Side-chain changes in a nanobody designed against a DUF6957 protein

The target is a DUF6957 domain-containing protein from Gammaproteobacteria.

Target sequence: MNIEEFLDQTDRVFNDEGIPCDFGCSQHSIPTMIEYVKNNLSPYPYTVVSGWKWIDIDVSKEIKEDLKKYGFKPCALFARKVIDAERMRRFNSVRTTLLQGFHNNCIFLTQNTAYILCGPGKRVSINSRVFSSLMG

Starting nanobody, numbered sequentially: EVQLVESGGGLVQPGGSLRLSCAASGFNFRLRNMSWVRQAPGKGLEWVSYINWNGSDTNYADSVKGRFTISRDNSKNTLYLQMNSLRAEDTASYYCARLDVEYGPRLVWGQGTLVTVSS

Predicted complex (target, then binder):
């Protein structure tokens, strides 16, 4: 992968581009989704987000199967805004770790948080080396 | 400090049974998917079994399917592996493990417990 391709993929995460994604819930549904998390995904804290982007991490079939052995999928989430959160947060935007479960078309469960996706979002695919550099 | 402490290993005859335990501390065990992995003398690490955070989903390597059962007790922060119909090829150090994904994938495991299957 050359530098031009690398920079283009990093831009995909943070810009307004991407494939429109029909996941997410309406703002009116947020209280219901919070109750779902409390009743079905306890003890995970919830975080409600908007301006979200679903990131598919392009990995080999072997790596995908290895992640599955430990209960993960090669997907992460970036969100521009935190609307509501069960725990105090220091930042208004979010970069998540890997997906371990997806519920009700709008609840992105990681190993530490249940993210409720409010409103419309986008979906992009990026190379695993690009993703690793963005995680730090 | 994250700690995973395995116990219950020992010497057994082929066809015998053992139950391994893993005591977890220093993290929220109830939020973590857990696994058993093993390492035979002079060999690489081999994945054995997986259980998700609430116990609703389990999976096994083909070599142990039908003979081993993974379980967990979240109230006791303990992971278990029931091993039945043991074979010589099951001889290994057994480790409970979790995959940390916060700063890239990294496998975390304990000190292990040795299982020796010998006649």
């Amino acid at each position: 992968m050359n530098i031009e391709e690398f920079l283009d993929q990093t831009d995909r995460v943070f810009n307004d581009e991407g494939i429109p994604c029909d996941f997410g819930c309406s703002q009116h549904s947020i209280p219901t989704m919070i109750e779902y998390v409390k009743n079905n995904l306890s003890p995970y804290p919830y975080t409600v987000v908007s301006g979200w982007k679903w990131i598919d991490i392009d990995v080999s079939k072997e790596i995908k199967e290895d992640l599955k052995k430990y209960g993960f999928k090669p997907c992460a989430l970036f969100a521009r805004k935190v609307i509501d959160a069960e725990r105090m947060r220091r930042f208004n935007s979010v970069r998540t770790t890997l997906l371990q479960g997806f519920h009700n078309n709008c609840i992105f469960l990681t190993q530490n948080t249940a993210y409720i996706l409010c409103g419309p979002g986008k979906r992009v695919s990026i190379n695993s080396r690009v993703f690793s550099s963005l995680m730090g | 400090e994250v700690q995973l402490v395995e116990s219950g290993g020992g010497l057994v005859q082929p066809g015998g049974s053992l139950r391994l335990s893993c005591a977890a501390s220093g993290f929220n065990f109830r939020l973590r998917n857990m696994s058993w992995v093993r390492q035979a003398p002079g060999k690489g690490l081999e994945w054995v079994s997986y259980i998700n955070w609430n116990g609703s989903d389990t999976n096994y390597a083909d070599s142990v399917k039908g003979r081993f059962t993974i379980s967990r007790d979240n109230s006791k922060n303990t992971l278990y592996l029931q091993m039945n119909s043991l074979r010589a090829e099951d001889t290994a150090s057994y480790y409970c493990a979790r995959l940390d994904v916060e700063y890239g994938p990294r496998l975390v495991w304990g000190q292990g417990t040795l299982v020796t299957v010998s006649s």

All structures and effects on binding described here come from computation rather than measurement.

1. The first round makes two changes to the starting design, our initial reference: p.Ser35Leu in CDR1 and p.Leu107Val in CDR3. Both original residues rest against Tyr70, on a target helix. The pair is predicted to be very harmful, and no reliable complex emerges. Leucine may crowd the tyrosine, or valine may fall short of it.

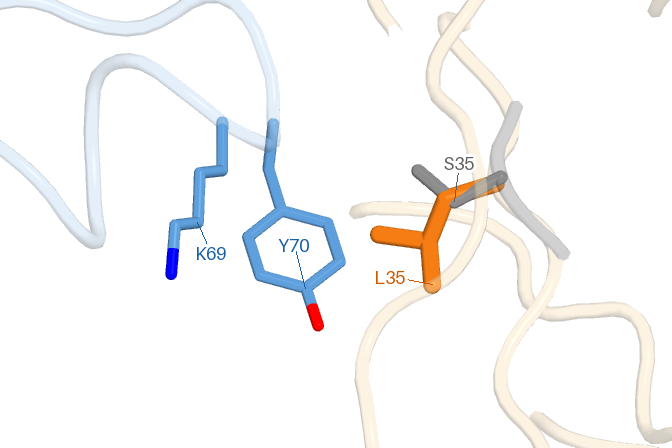
p.Ser35Leu overlaid on the reference pose near target Lys69 and Tyr70, with the old side chain gray, the new one orange and the target blue. Dashes in these pictures mark polar contacts in a single prediction; some don't hold up in repeat predictions, and the text doesn't count them.

2. Binder Leu31 (CDR1) touches target Pro43 and Tyr44, hydrogen-bonding to the latter through its backbone, while Leu99 (CDR3) meets target Tyr70 and Phe72. Together, p.Leu31Ile and p.Leu99Arg are expected to reduce affinity sharply. The binding mode becomes uncertain, plausibly because arginine brings charge into an aromatic patch, though isoleucine may contribute.

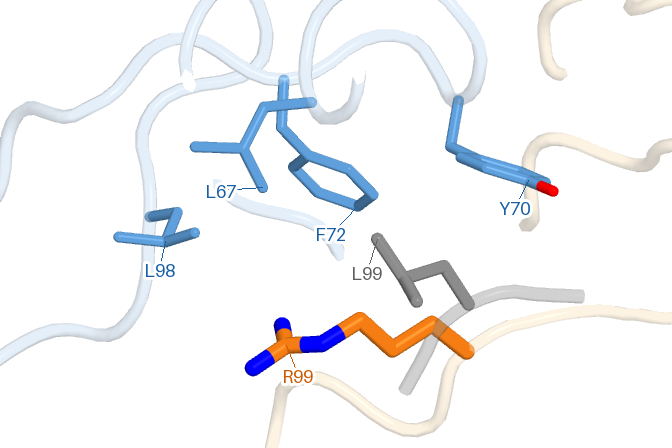
p.Leu99Arg overlaid on the reference pose near target Leu67, Tyr70, Phe72 and Leu98.

3. The single change p.Val101His replaces a CDR3 valine lying against target Phe72 and Leu98. It is predicted to be very harmful and is dropped. The nanobody has no dependable placement, which suggests that a larger, polar ring fits this hydrophobic site poorly.

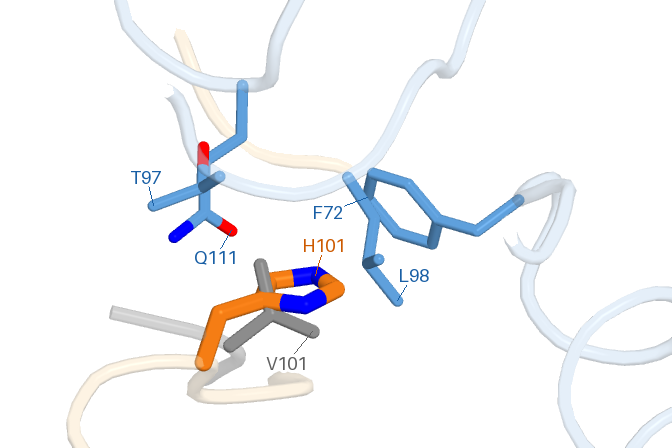
p.Val101His beside target Phe72, Thr97, Leu98 and Gln111.

4. Pro105, in CDR3, has no lasting contact with the target. Here p.Pro105Leu is expected to enhance affinity, and the variant becomes the reference. The leucine reaches Leu67 on the target helix, probably extending the buried hydrophobic surface.

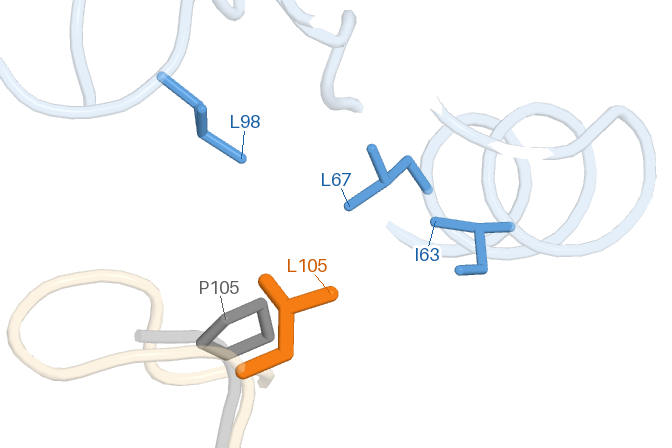
p.Pro105Leu beside target Ile63, Leu67 and Leu98.

5. This round combines p.Arg32Asn, p.Asn33Tyr and p.Val101Thr. In CDR1, Arg32 hydrogen-bonds to target Gln111, and Asn33 to target Gln100 and the backbone of Tyr70 and Gly71; Val101 touches target Phe72 and Leu98. A large reduction in affinity is expected, so the reference stands. No convincing complex forms, perhaps because the CDR1 hydrogen bonds are disrupted.

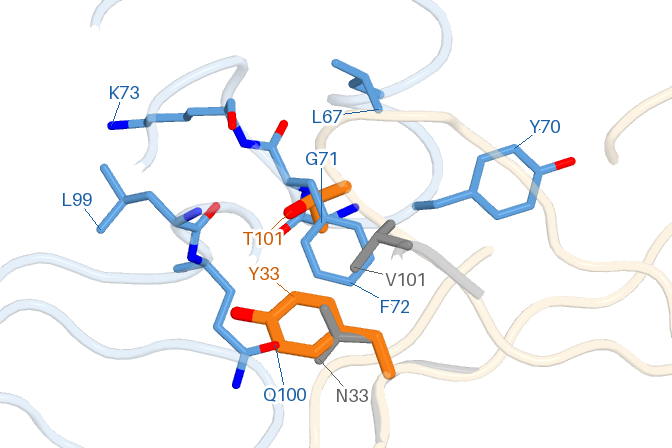
p.Val101Thr and p.Asn33Tyr overlaid on the reference pose near target Tyr70, Gly71, Phe72 and Gln100.

6. Next come p.Ser35Arg, p.Tyr50Val and p.Glu102Ser. Ser35 adjoins target Tyr70, Tyr50 (CDR2) covers target Lys69 to Gly71, and Glu102 (CDR3) grazes target Thr97, Gln111 and Met135. The set is predicted to be very harmful and leaves the docking unresolved. Crowding by arginine and loss of the ring at position 50 are both plausible causes.

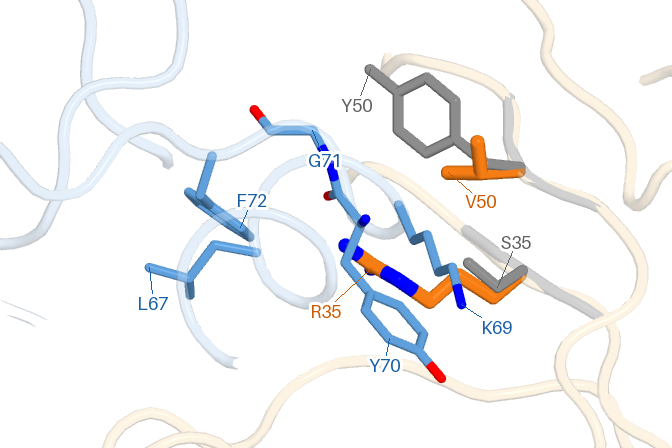
p.Tyr50Val and p.Ser35Arg overlaid on the reference pose near target Lys69, Tyr70 and Gly71.

7. With p.Leu31Met and p.Val101Thr, the residues replaced are the leucine on target Pro43 and Tyr44 and the valine on target Phe72 and Leu98. The pair is predicted to be helpful and is carried forward. Both keep their contacts; methionine also reaches target Asn112, and threonine hydrogen-bonds to target Gln111. Methionine's length and threonine's hydroxyl on a valine-like shape could each account for the gain. Round 5 therefore probably suffered from its CDR1 changes.

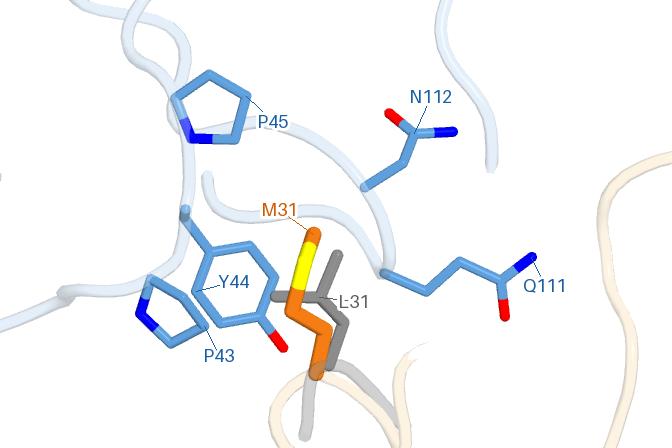
p.Leu31Met beside target Pro43, Tyr44, Pro45, Gln111 and Asn112.

8. The changes p.Ser35Gly, p.Tyr50Arg and p.Leu107His alter three binder residues that touch target Tyr70, with Tyr50 also spanning Lys69 and Gly71. They are expected to reduce affinity greatly, and no trustworthy arrangement remains. The tyrosine probably loses much of its packing, and arginine would place a positive charge near target Lys69.

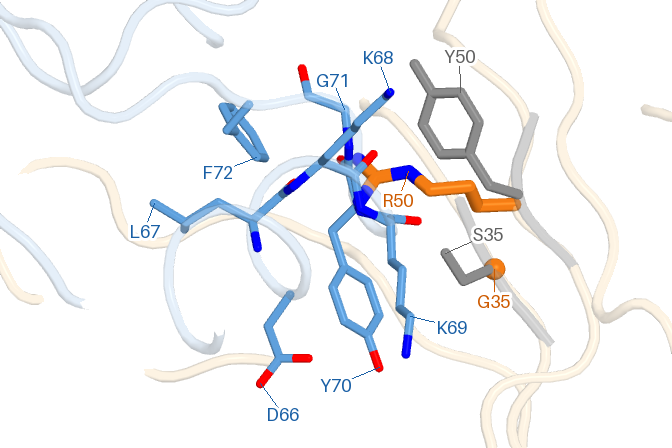
p.Tyr50Arg and p.Ser35Gly overlaid on the reference pose near target Asp66 to Phe72.

9. Arg30 (CDR1) only brushes target Ser42 and Pro43, whereas Leu99 sits against target Tyr70 and Phe72. Combining p.Arg30Tyr with p.Leu99Pro is predicted to be very harmful. The complex is poorly defined, as in round 2. Proline is the likelier cause, since it shortens the hydrophobic side chain and constrains the backbone.

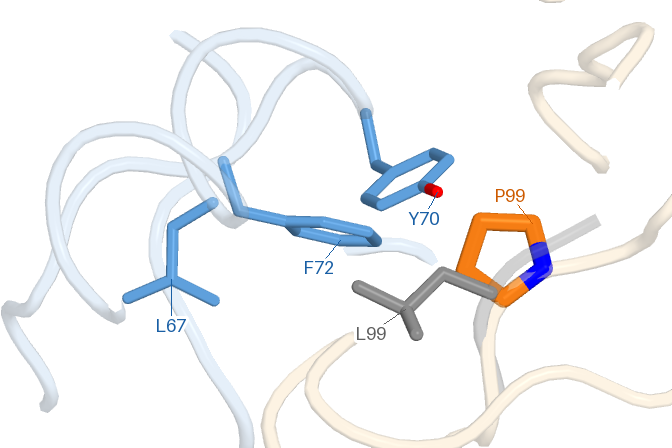
p.Leu99Pro beside target Leu67, Tyr70 and Phe72.

10. This round pairs p.Trp53Gly with p.Thr101Asn. Trp53 (CDR2) lies along the target loop from Leu41 to Tyr44, and Thr101 contacts target Phe72, Leu98 and Gln111. Affinity is expected to be greatly reduced. Glycine merely grazes Tyr44, asparagine has no persistent contact, and binder Tyr50 leaves target Lys69. Losing packing at two separate patches probably explains the decline.

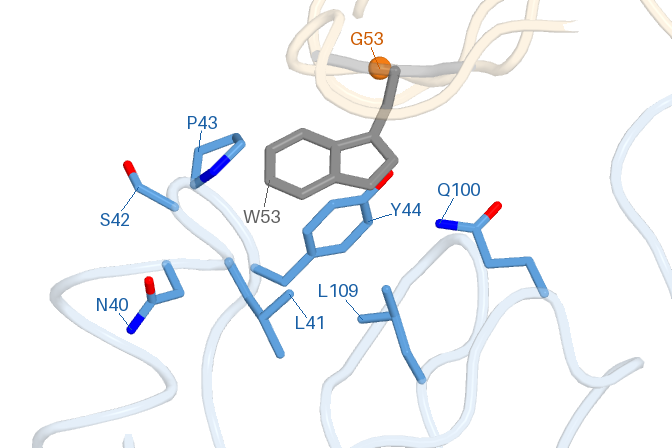
p.Trp53Gly beside target Asn40 to Tyr44, Gln100 and Leu109.

11. Now p.Thr101Asn accompanies p.Leu107Trp, replacing the threonine at target Phe72, Leu98 and Gln111 and the leucine at target Tyr70. The combination is predicted to be very harmful. Tryptophan still touches Tyr70, but asparagine again disengages, suggesting that position 101 needs threonine's branched, partly nonpolar shape more than polarity alone.

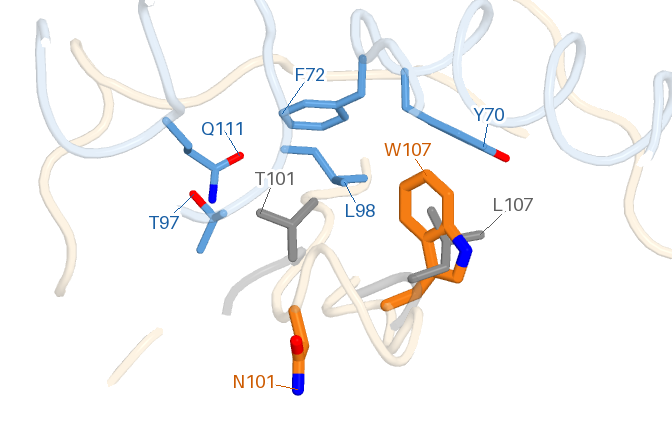
p.Thr101Asn and p.Leu107Trp beside target Tyr70, Phe72, Leu98 and Gln111.

12. Tyr50 covers target Lys69 to Gly71, and Leu105 meets target Leu67. Introducing p.Tyr50Val and p.Leu105Trp is expected to reduce affinity severely, with no credible docking. Valine may be too small to cover its site, or tryptophan too bulky beside the helix.

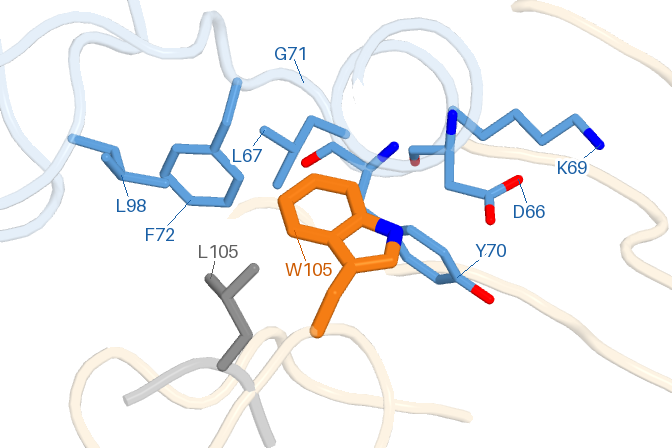
p.Leu105Trp overlaid on the reference pose near target Asp66, Leu67, Tyr70 and Leu98.

13. Three changes follow: p.Asn33Gln, p.Ser35Trp and p.Leu105Asn. Asn33 hydrogen-bonds to target Gln100 and the Tyr70 backbone, Ser35 touches target Tyr70, and Leu105 touches target Leu67. The result is predicted to be very harmful, and the interface cannot be placed reliably. Glutamine may overshoot its partners, tryptophan may clash, and asparagine gives up a hydrophobic side chain.

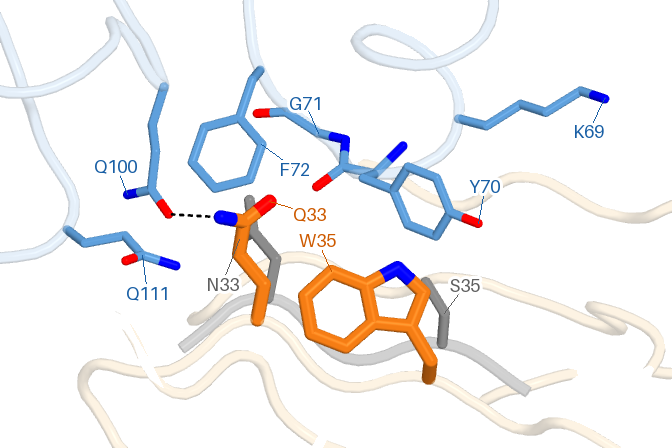
p.Asn33Gln and p.Ser35Trp beside target Lys69 to Phe72, Gln100 and Gln111.

14. This round brings together p.Tyr50Phe, p.Glu102Ser and p.Tyr103Asn. Tyr50 lies over target Lys69 to Gly71, Glu102 skims target Thr97, Gln111 and Asn112, and Tyr103 (CDR3) has no stable contact. The set is expected to enhance affinity and becomes the reference. Phenylalanine keeps the same packing, so the hydroxyl appears dispensable. Serine hydrogen-bonds to Gln111, while Asn103 stays unengaged. Binder Arg32 gains a hydrogen bond to Asn112, and Trp53 loses target Pro43. The new bonds may explain the gain, but no change is isolated.

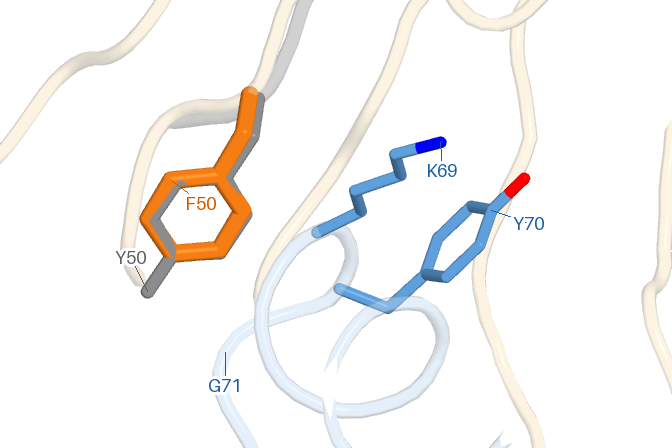
p.Tyr50Phe beside target Lys69, Tyr70 and Gly71.

15. The changes here are p.Arg30Lys, p.Arg32Glu and p.Leu107Tyr. Arg30 touches target Pro43, Arg32 hydrogen-bonds to target Asn112 and the Gln111 backbone, and Leu107 touches target Tyr70. They are predicted to be harmful and are not kept. Lysine retains Pro43, glutamate bonds to Gln111 but not Asn112, and tyrosine adds a bond to target Asp66. Other contacts form too, but perhaps do not offset the losses: binder Trp47 leaves Tyr70, Thr101 leaves target Leu98, and Ser102 loses its Gln111 bond.

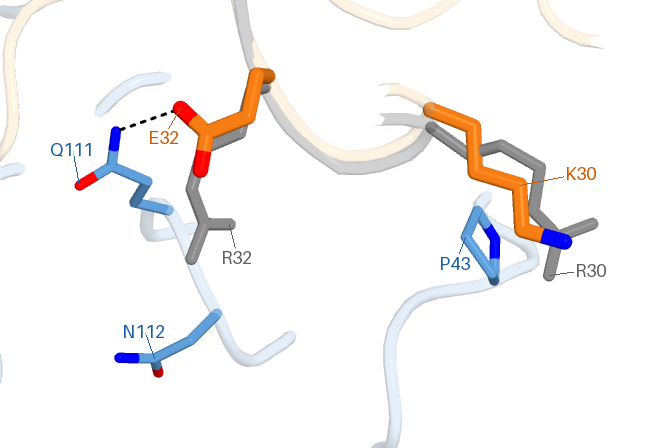
p.Arg32Glu and p.Arg30Lys beside target Pro43, Gln111 and Asn112.

16. In p.Asn33Trp, p.Ser102His and p.Leu107Ile, the outgoing residues respectively bond to target Gln100 and the Tyr70 backbone, bond to target Gln111, and rest on target Tyr70. A steep reduction in affinity is expected. No well-defined complex results, possibly because large rings displace two small hydrogen-bonding side chains.

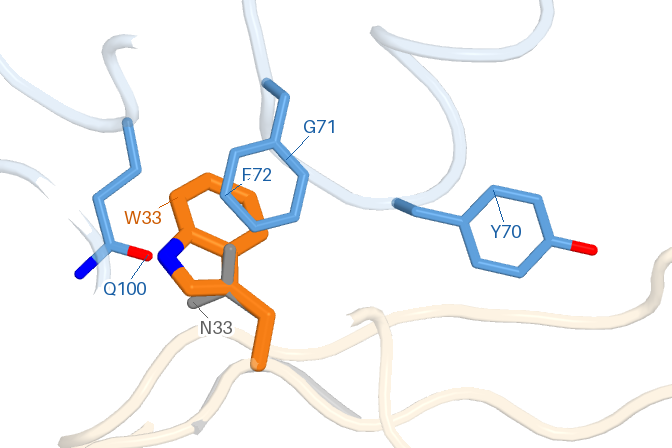
p.Asn33Trp overlaid on the reference pose near target Tyr70, Gly71, Phe72 and Gln100.

17. On its own, p.Leu107Tyr replaces the leucine against target Tyr70. It is predicted to be harmful, and the reference stands. Tyrosine keeps that contact and hydrogen-bonds to target Asp66, while binder Ser35 gains a bond to the target's Lys69 backbone, and Asp100 and Thr101 gain bonds to target Gln111. However, framework Trp47 again leaves Tyr70, and Arg32 loses target Asn112. The larger ring may shift the interface at a cost the added bonds do not repay.

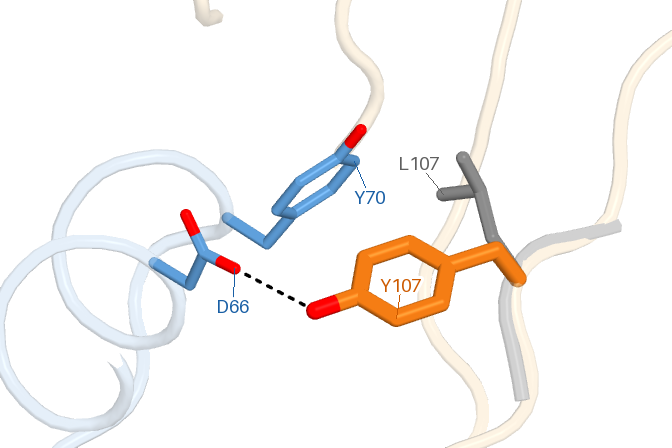
p.Leu107Tyr beside target Asp66 and Tyr70.

The best design overall is that of round 14, carrying p.Leu31Met, p.Tyr50Phe, p.Val101Thr, p.Glu102Ser, p.Tyr103Asn and p.Pro105Leu. Its interface is modelled with confidence, and it is expected to enhance affinity greatly over the starting design.

Final sequence: EVQLVESGGGLVQPGGSLRLSCAASGFNFRMRNMSWVRQAPGKGLEWVSFINWNGSDTNYADSVKGRFTISRDNSKNTLYLQMNSLRAEDTASYYCARLDTSNGLRLVWGQGTLVTVSS

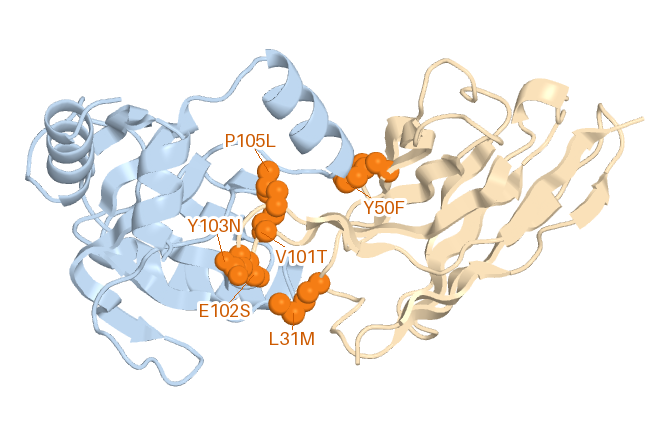
The final complex, with the target pale blue, the binder pale orange and the side chains that differ from the start as orange spheres.

The predictions favor a binder that encloses target Tyr70 with Trp47, an aromatic ring at 50, a small serine at 35, and leucines at 99 and 107, while Leu105 reaches target Leu67. Target Phe72 and Leu98 suit a compact, branched residue at 101, with threonine also bonding to Gln111. The target's Leu41 to Tyr44 loop suits large hydrophobic side chains, here Met31 and Trp53. Hydrogen bonds complete the interface, from Asn33 to target Gln100 and the Tyr70 backbone, from Arg32 to target Gln111 and Asn112, and from Ser102 to Gln111.

The clearest changes to avoid are histidine at 101 and tyrosine at 107, each tested alone. With less certainty, since they came in combinations, the predictions also disfavor asparagine at 101, larger residues at 33 or 35, arginine or proline at 99, and loss of the ring at 50 or 53.